Target, a bacterial HNH endonuclease: MERVYLSRKLRDLVAERANHACEYCKINEQDTALSCAIDHIISLKHGGSNEADNLAYACVFCNRYKGSDIGSIIWETKDFVRFYHPRWDVWEEHFQFQQTQIKPLTPIGNVTAKILCFNEPNRILERQYLLGE

Starting design, a 67-residue minibinder: MTETEKKFNAVDQLASILAENISDYIEYGAEGSGHTLKLLIRAARKIKAMGEHYQKEAIEKAKEENQ

Predicted structure:
């Protein structure tokens, strides 16, 4: 992960704007063991800025699995499709909760859920454990 | 992978990330890393509790299978 020193004011803005939840998988920060991190939605590697309109609050798994990636390939069609963008997109147009699973609804939703591993066993188990408290 | 192995793998992944966050805290301090000692301790306690919970489940499941 590229280390960038963002001001406390900017970090607080991003966390508050997100209502202290991951802006990708929607898990609430208080329900996670590890605090959310600030994600560059378009990574610095791809020319993304440090401005608030390119920042998202992300849980540790979404942040790590996304890394510097900005999209992926749908191999059935060989199309490149960008990830869901918390500043540009409406989450409910691309995803739907099904208990502890997150069902993708669109190509953007599909590549995002796949690469960010929304529904890998460890992600589902964490949601189940925290919800069953 | 078994359900028990998946559960311990999840705890292992969280522990690995915590170790990285601690390393960042040591190198850059609270302001530089964005991690405070208080939050690191909280994370350690939660990960420990999660691991203990799954360990108890595994022990109880093993007892049931051996009856």
């Amino acid at each position: 992960m590229e280390r960038v020193y963002l001001s406390r004011k900017l970090r607080d803005l991003v966390a508050e704007r997100a209502n202290h939840a991951c802006e990708y998988c929607k898990i609430n920060e208080q329900d996670t063991a590890l605090s959310c991190a600030i994600d560059h939605i378009i990574s610095l590697k791809h020319g993304g800025s440090n401005e608030a309109d390119n920042l998202a609050y992300a849980c540790v798994f979404c942040n790590r699995y996304k890394g510097s990636d900005i999209g992926s390939i749908i191999w059935e069609t060989k199309d490149f499709v960008r990830f869901y963008h918390p500043r540009w997109d409406v989450w409910e147009e691309h995803f739907q909760f099904q208990q502890t699973q997150i069902k993708p609804l669109t190509p953007i939703g599909n590549v995002t859920a796949k690469i960010l591993c929304f529904n890998e066993p460890n992600r589902i188990l964490e949601r189940q454990y925290l919800l069953g408290e | 992978m078994t359900e028990t192995e998946k559960k311990f793998n999840a705890v292992d992944q969280l522990a690995s990330i915590l170790a990285e966050n601690i390393s960042d805290y040591i190198e850059y301090g609270a302001e530089g890393s964005g991690h405070t000692l208080k939050l690191l301790i909280r994370a350690a306690r939660k990960i420990k509790a999660m691991g203990e919970h799954y360990q108890k489940e595994a022990i109880e499941k093993a007892k049931e299978e051996n009856q």

All structures and binding effects here are model predictions, and experiments might show something different.

## Round 1

After Gly32→Trp in a loop of the binder, how well does the design bind?

Result: Probably less well than the starting design, by the prediction. Gly32 only grazes the target's Tyr5, and with tryptophan the binder cannot be placed reliably. The loop may need glycine's flexibility or lack room for a large ring. The starting design remains the working design.

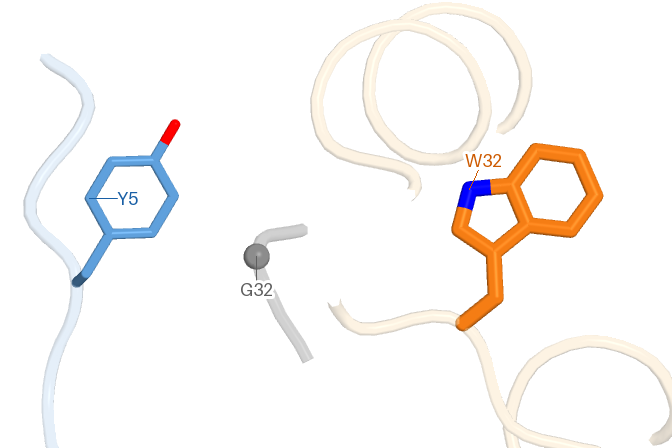
Gly32→Trp near the target's Tyr5, overlaid on the earlier pose, with the old residue gray, the new one orange and the target's residues blue. These views use one predicted model apiece and draw its polar contacts as dashes; the text goes by what most predictions agree on, which may be fewer bonds.

## Round 2

True or false: the Gly32→Leu variant binds the target less tightly than the working design does.

Result: True, it is predicted to bind less tightly. Glycine's faint contact with the target's Tyr5 again gives way to an uncertain binding position. Since both aromatic and aliphatic side chains fare worse, glycine's small size or backbone freedom is probably what counts. Gly32 stays.

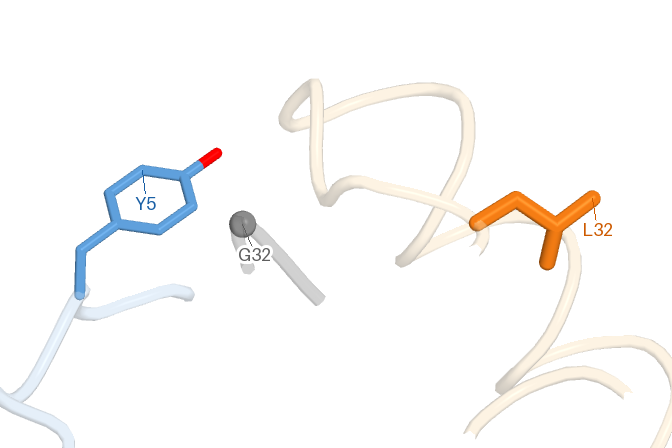
Gly32→Leu, overlaid on the earlier pose beside the target's Tyr5.

## Round 3

Is binding diminished by Ser33→Asn, at the next position in the binder's loop?

Result: Yes, predicted binding is diminished. Ser33 has no lasting contact with the target, yet the asparagine variant has no dependable modelled position. Contacts do not explain this, though the loop's shape may be involved. Serine is retained.

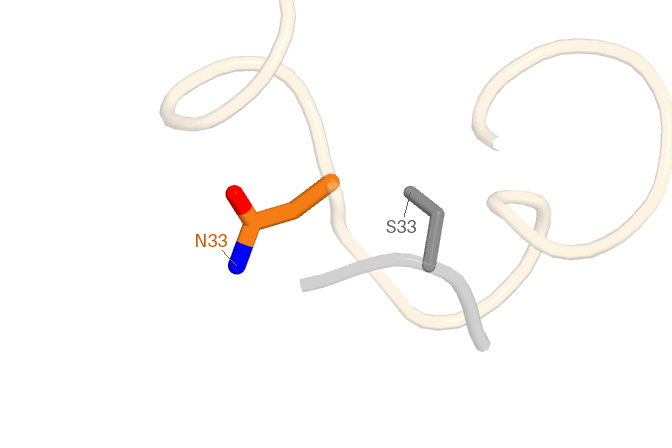
Ser33→Asn, overlaid on the earlier pose, with no target residue near enough to draw.

## Round 4

Would Ala43→Ser, in the binder's second helix, disrupt binding?

Result: No, it greatly enhances predicted binding. Ala43 rests against the target's Leu34. Serine keeps that contact and adds a hydrogen bond to the backbone of the target's Ala33, so a small hydroxyl seems well suited to this exposed stretch of main chain.

Elsewhere, the binder's Leu14 reaches the target's Leu34, and the backbones of binder Glu31 and Gly32 form hydrogen bonds to target Arg11 and Arg3, respectively. The binder's Ile17 loses touch with the target's Val60. This variant becomes the working design.

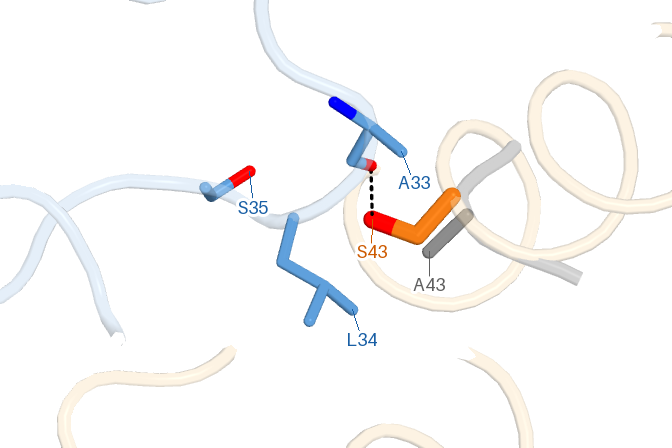
Ala43→Ser beside the target's Ala33, Leu34 and Ser35.

## Round 5

Is Gln13→Asp, in the binder's first helix, tolerated without loss of affinity?

Result: No, much predicted affinity is lost. Gln13 lies against the target's Phe61 and hydrogen-bonds to its Asn122. Aspartate keeps the hydrogen bond but not the ring contact, and the bond from binder Gly32 to target Arg3 also disappears. A shorter, charged side chain is probably a poor cover for an aromatic ring. Gln13 stays.

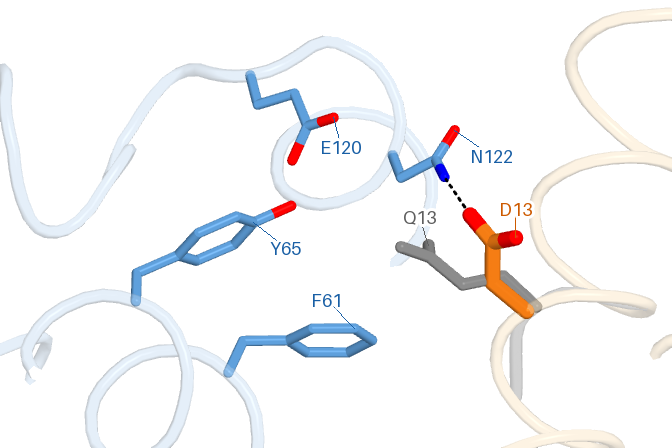
Gln13→Asp among the target's Phe61, Tyr65, Glu120 and Asn122.

## Round 6

Relative to the working design, does Leu14→Met in the first helix give a tighter or a looser binder?

Result: A far looser one, as modelled. Leu14 nestles against the target's Leu34 and Phe61. Methionine touches both and adds Glu126, while binder Ile17 regains target Val60 and binder Glu31 hydrogen-bonds to target Tyr5. These added contacts do not explain the drop; perhaps leucine's branched shape fits the hydrophobic patch better. The change is discarded.

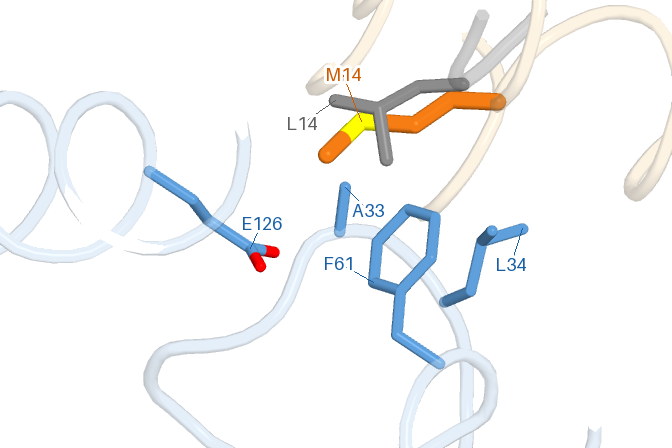
Leu14→Met with the target's Ala33, Leu34, Phe61 and Glu126.

## Round 7

After Leu18→Met, one helical turn further along, how well does the design bind?

Result: Probably less well than before, according to the model. Both side chains touch the target's Leu34, and the variant restores the contact between binder Ile17 and target Val60. No lost contact accounts for the decline, although the more flexible methionine may cost more to hold in place. Leu18 is kept.

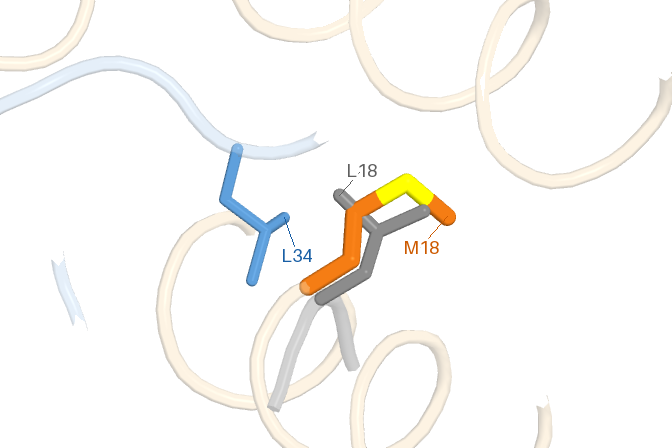
Leu18→Met next to the target's Leu34.

## Round 8

True or false: with Glu31→Ser in its loop, the binder holds the target less tightly than the working design does.

Result: True, predicted binding is much weaker. Glu31 hydrogen-bonds through its backbone to the target's Arg11, whereas the serine variant cannot be positioned with confidence. Serine has the same backbone atoms, so that bond alone is no explanation. Glutamate may support the loop's shape, or its negative charge may suit the target's arginines. It stays.

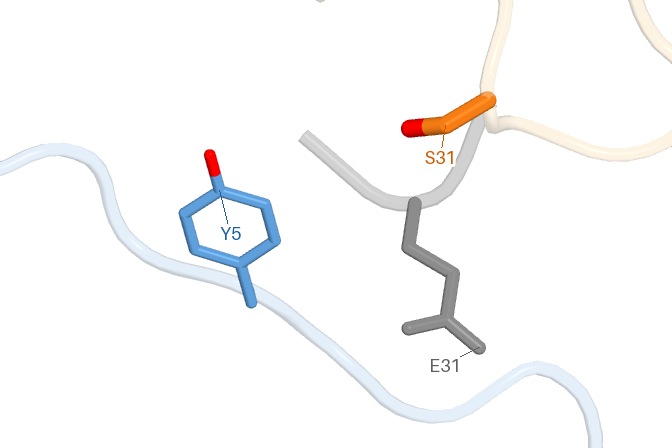
Glu31→Ser, overlaid on the earlier pose near the target's Tyr5.

## Round 9

Is binding diminished in the Leu14→Phe variant?

Result: Yes, it is computed to be diminished. Phenylalanine keeps leucine's contacts with the target's Leu34 and Phe61 and extends to Ala33 and Glu126. However, binder Leu18 comes away from target Leu34, and binder Lys46 loses its hydrogen bond to the backbone of target Thr32. The ring may crowd its neighbours. Together with the methionine result, this suggests that shape matters here beyond hydrophobicity. Leu14 remains.

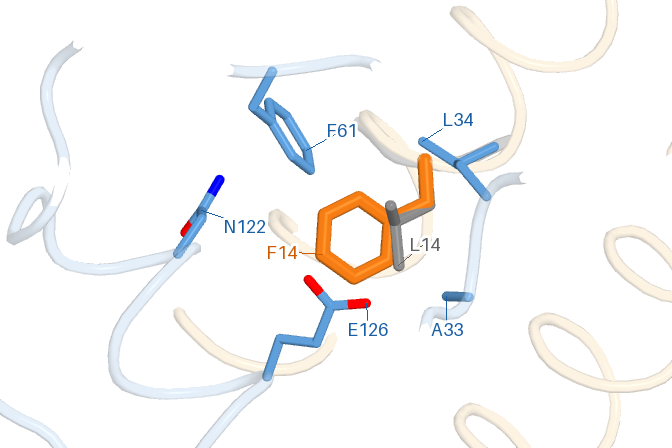
Leu14→Phe amid the target's Ala33, Leu34, Phe61, Asn122 and Glu126.

## Round 10

Would Ala49→Gly, in the binder's second helix, disrupt binding?

Result: No, it enhances predicted binding. Ala49 only brushes the target's Tyr129, whereas Gly49 forms a hydrogen bond to it through the binder's backbone. Glycine usually costs a helix some stability, but removing the methyl group may let the tyrosine approach the main chain. Gly49 joins Ser43 in the working design.

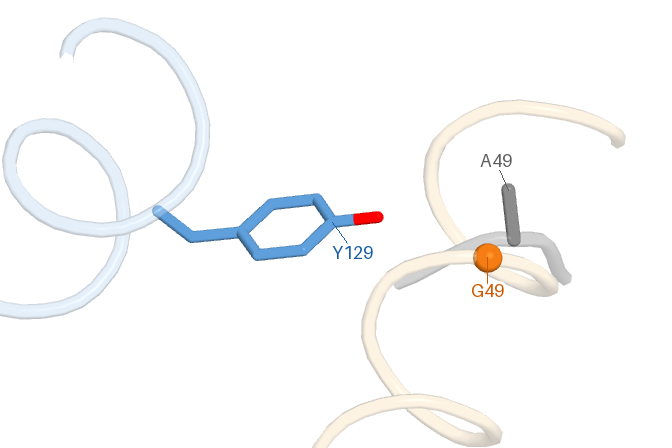
Ala49→Gly beside the target's Tyr129.

## Round 11

Is Ile17→Val, in the first helix, tolerated without loss of affinity?

Result: No, predicted affinity falls sharply. Ile17 spans the target's Leu34, Phe61 and Arg64. Valine, one carbon smaller, keeps Leu34 and Arg64 but trades Phe61 for Val60. As in round 5, a large loss accompanies a shorter side chain leaving Phe61, which suggests that covering this ring matters. Ile17 is retained.

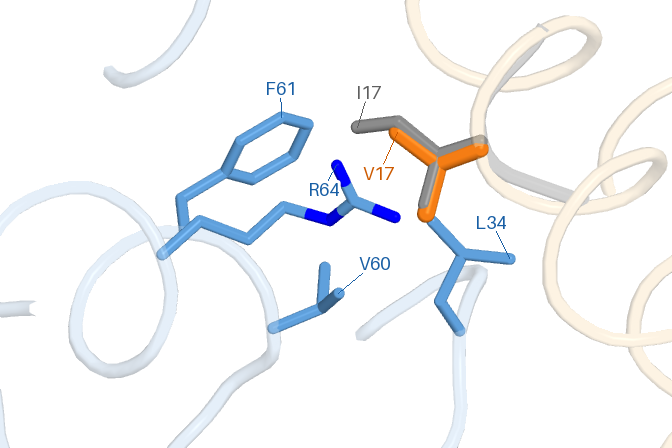
Ile17→Val facing the target's Leu34, Val60, Phe61 and Arg64.

## Round 12

Relative to the working design, is the Gly49→Glu variant a tighter or a looser binder?

Result: Looser, in the prediction. The backbone hydrogen bond to the target's Tyr129 gives way to a glancing contact like alanine's. Binder Leu39 now meets target Ser35 and binder Arg42 hydrogen-bonds to the backbone of target Thr32, but binder Leu14 loses a contact it has in the working design, with target Ala33. Both side chains tried at position 49 seem to hold the tyrosine away from the backbone. Gly49 stays.

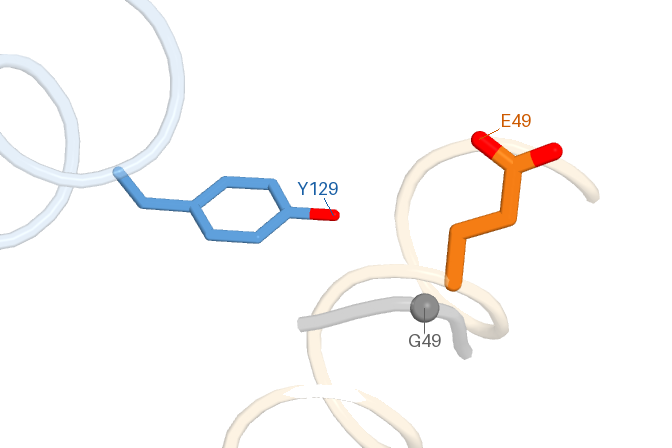
Gly49→Glu alongside the target's Tyr129.

## Round 13

After Ala10→Ser in the first helix, how well does the design bind?

Result: It is expected to bind less well than before. Serine touches the target's Asn122 as alanine does, but its hydroxyl gains no hydrogen bond to the target. Binder Leu14 and Met50 both lose target Glu126, and the bond from binder Gly49 to target Tyr129 disappears. Unlike at position 43, the added hydroxyl may simply nudge the binder away from the target's helix. Ala10 is kept.

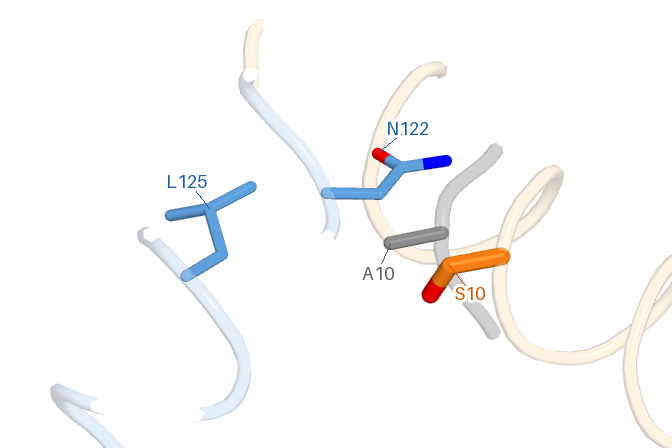
Ala10→Ser near the target's Asn122 and Leu125.

## Round 14

True or false: Lys46→Ala, in the second helix, makes the binder hold the target less tightly.

Result: True, far less tightly by the prediction. Lys46 lies along the target's Ala33 and hydrogen-bonds to the backbone of Gln30 and Thr32. With alanine, the model finds no reliable arrangement of the complex. Lysine's long chain and charged tip probably anchor this target loop, which a methyl group cannot do. Lys46 stays.

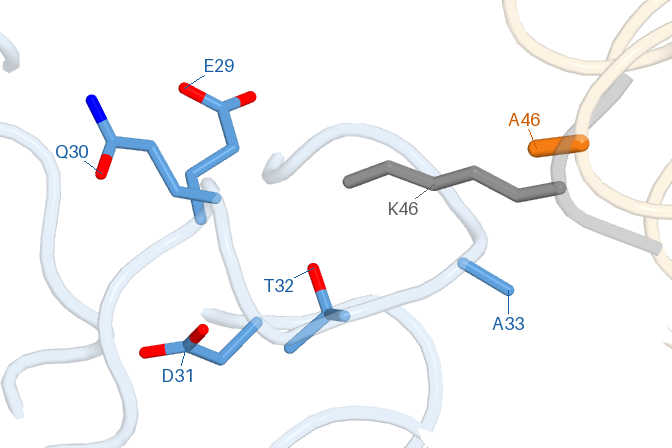
Lys46→Ala, overlaid on the earlier pose beside the target's Glu29, Gln30, Asp31, Thr32 and Ala33.

## Round 15

Is binding diminished by Tyr28→Val, toward the end of the first helix?

Result: Yes, predicted binding is greatly diminished. Tyr28 rests against the target's Arg3, while the valine variant's placement is uncertain. An aromatic ring offers arginine a broad, electron-rich face, and valine probably lacks both the reach and the surface to replace it. Tyr28 remains.

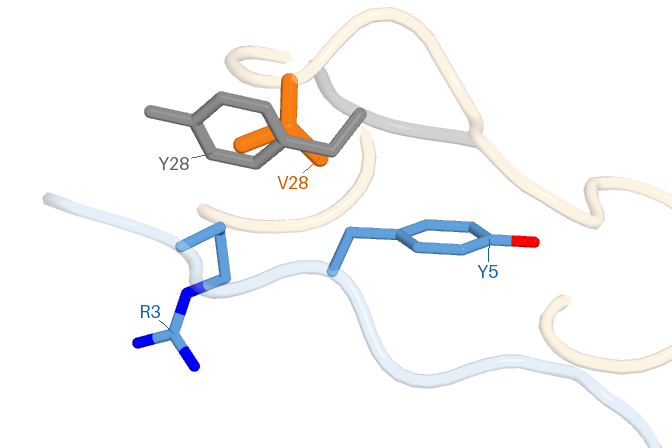
Tyr28→Val with the target's Arg3 and Tyr5.

## Round 16

Would Ser43→Ile disrupt binding to the target?

Result: Yes, modelled binding is severely disrupted. Ser43 touches the target's Leu34 and hydrogen-bonds to the backbone of its Ala33; with isoleucine, no trustworthy binding position emerges. Alanine also lacks a hydroxyl yet has a defined position in the starting design, so isoleucine's bulk is probably an added problem. Ser43 is retained.

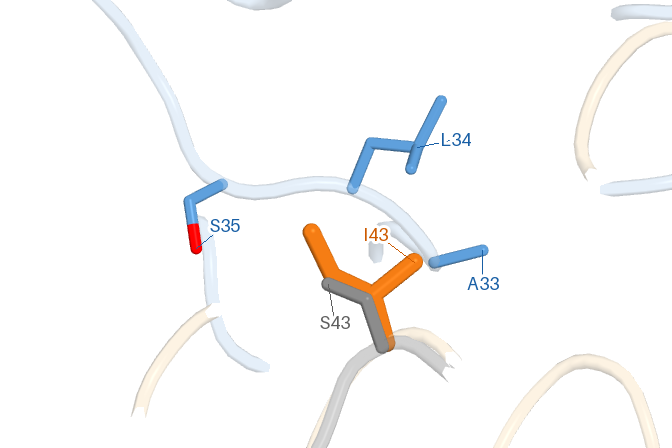
Ser43→Ile, overlaid on the earlier pose by the target's Ala33, Leu34 and Ser35.

## Round 17

Is Asn21→Gln, in the first helix, tolerated without loss of affinity?

Result: Yes, and predicted affinity even improves. Asn21 only skims the target's Leu34. Glutamine, one methylene longer, lightly touches Leu34, Ser35 and Val60. Such faint contacts explain little, though the extra reach may fill out the edge of the interface, and glutamine generally suits a helix better than asparagine. Gln21 enters the working design.

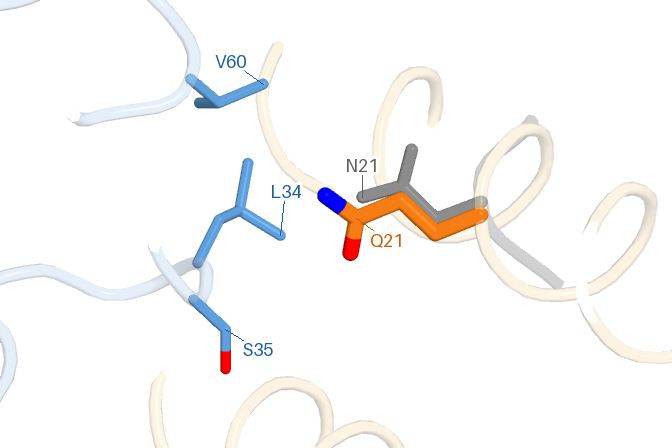
Asn21→Gln near the target's Leu34, Ser35 and Val60.

## What the target wants

The best design carries Asn21→Gln + Ala43→Ser + Ala49→Gly and is predicted to bind far better than the starting design, with a confidently modelled interface.

Final sequence: MTETEKKFNAVDQLASILAEQISDYIEYGAEGSGHTLKLLIRSARKIKGMGEHYQKEAIEKAKEENQ

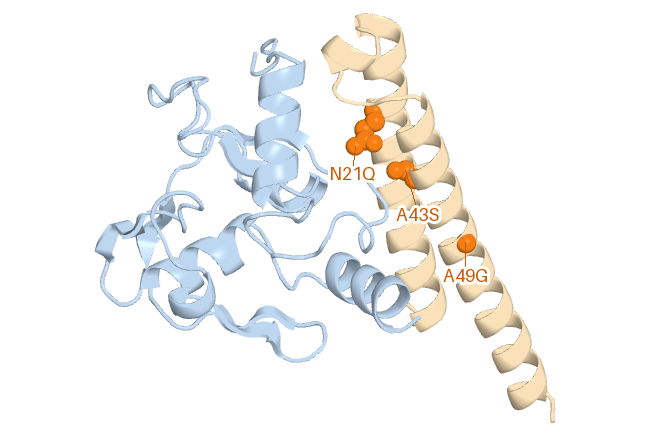
The whole final complex, with the target pale blue, the binder pale orange and the side chains that differ from the start as orange spheres.

The predictions favor a closely fitted hydrophobic centre over the target's Leu34 and Phe61, supplied by the binder's Leu14, Ile17 and Leu18. Neutral Gln13 helps cover Phe61 while hydrogen-bonding to the target's Asn122, and Gln21 suits the edge of the patch. Along the backbone of the target's loop from Gln30 to Ala33, they favor hydrogen-bond donors of the right length: a small serine at binder position 43 and a long lysine at 46.

Against the target's helix from Asn122 to Tyr129, the preferred binder residues among those tried are small, with alanine at 10 and glycine at 49. The binder's Lys7, Met50, His53 and Tyr54 also meet this helix, though none is tested. The target's Arg3 appears to want the ring of binder Tyr28. Binder Asp24 and Glu20 form salt bridges with target Arg3 and Arg64, respectively, and are likewise untested.

The predictions argue against shortening the binder's side chains at 13, 17, 28 or 46, adding bulk to Ala10, Ser43 or Gly49, and replacing the central leucines, even where a substitute touches more of the target. They also favor leaving the binder's loop residues Glu31, Gly32 and Ser33 alone, since every change tried there weakens predicted binding and leaves the binder's position in doubt.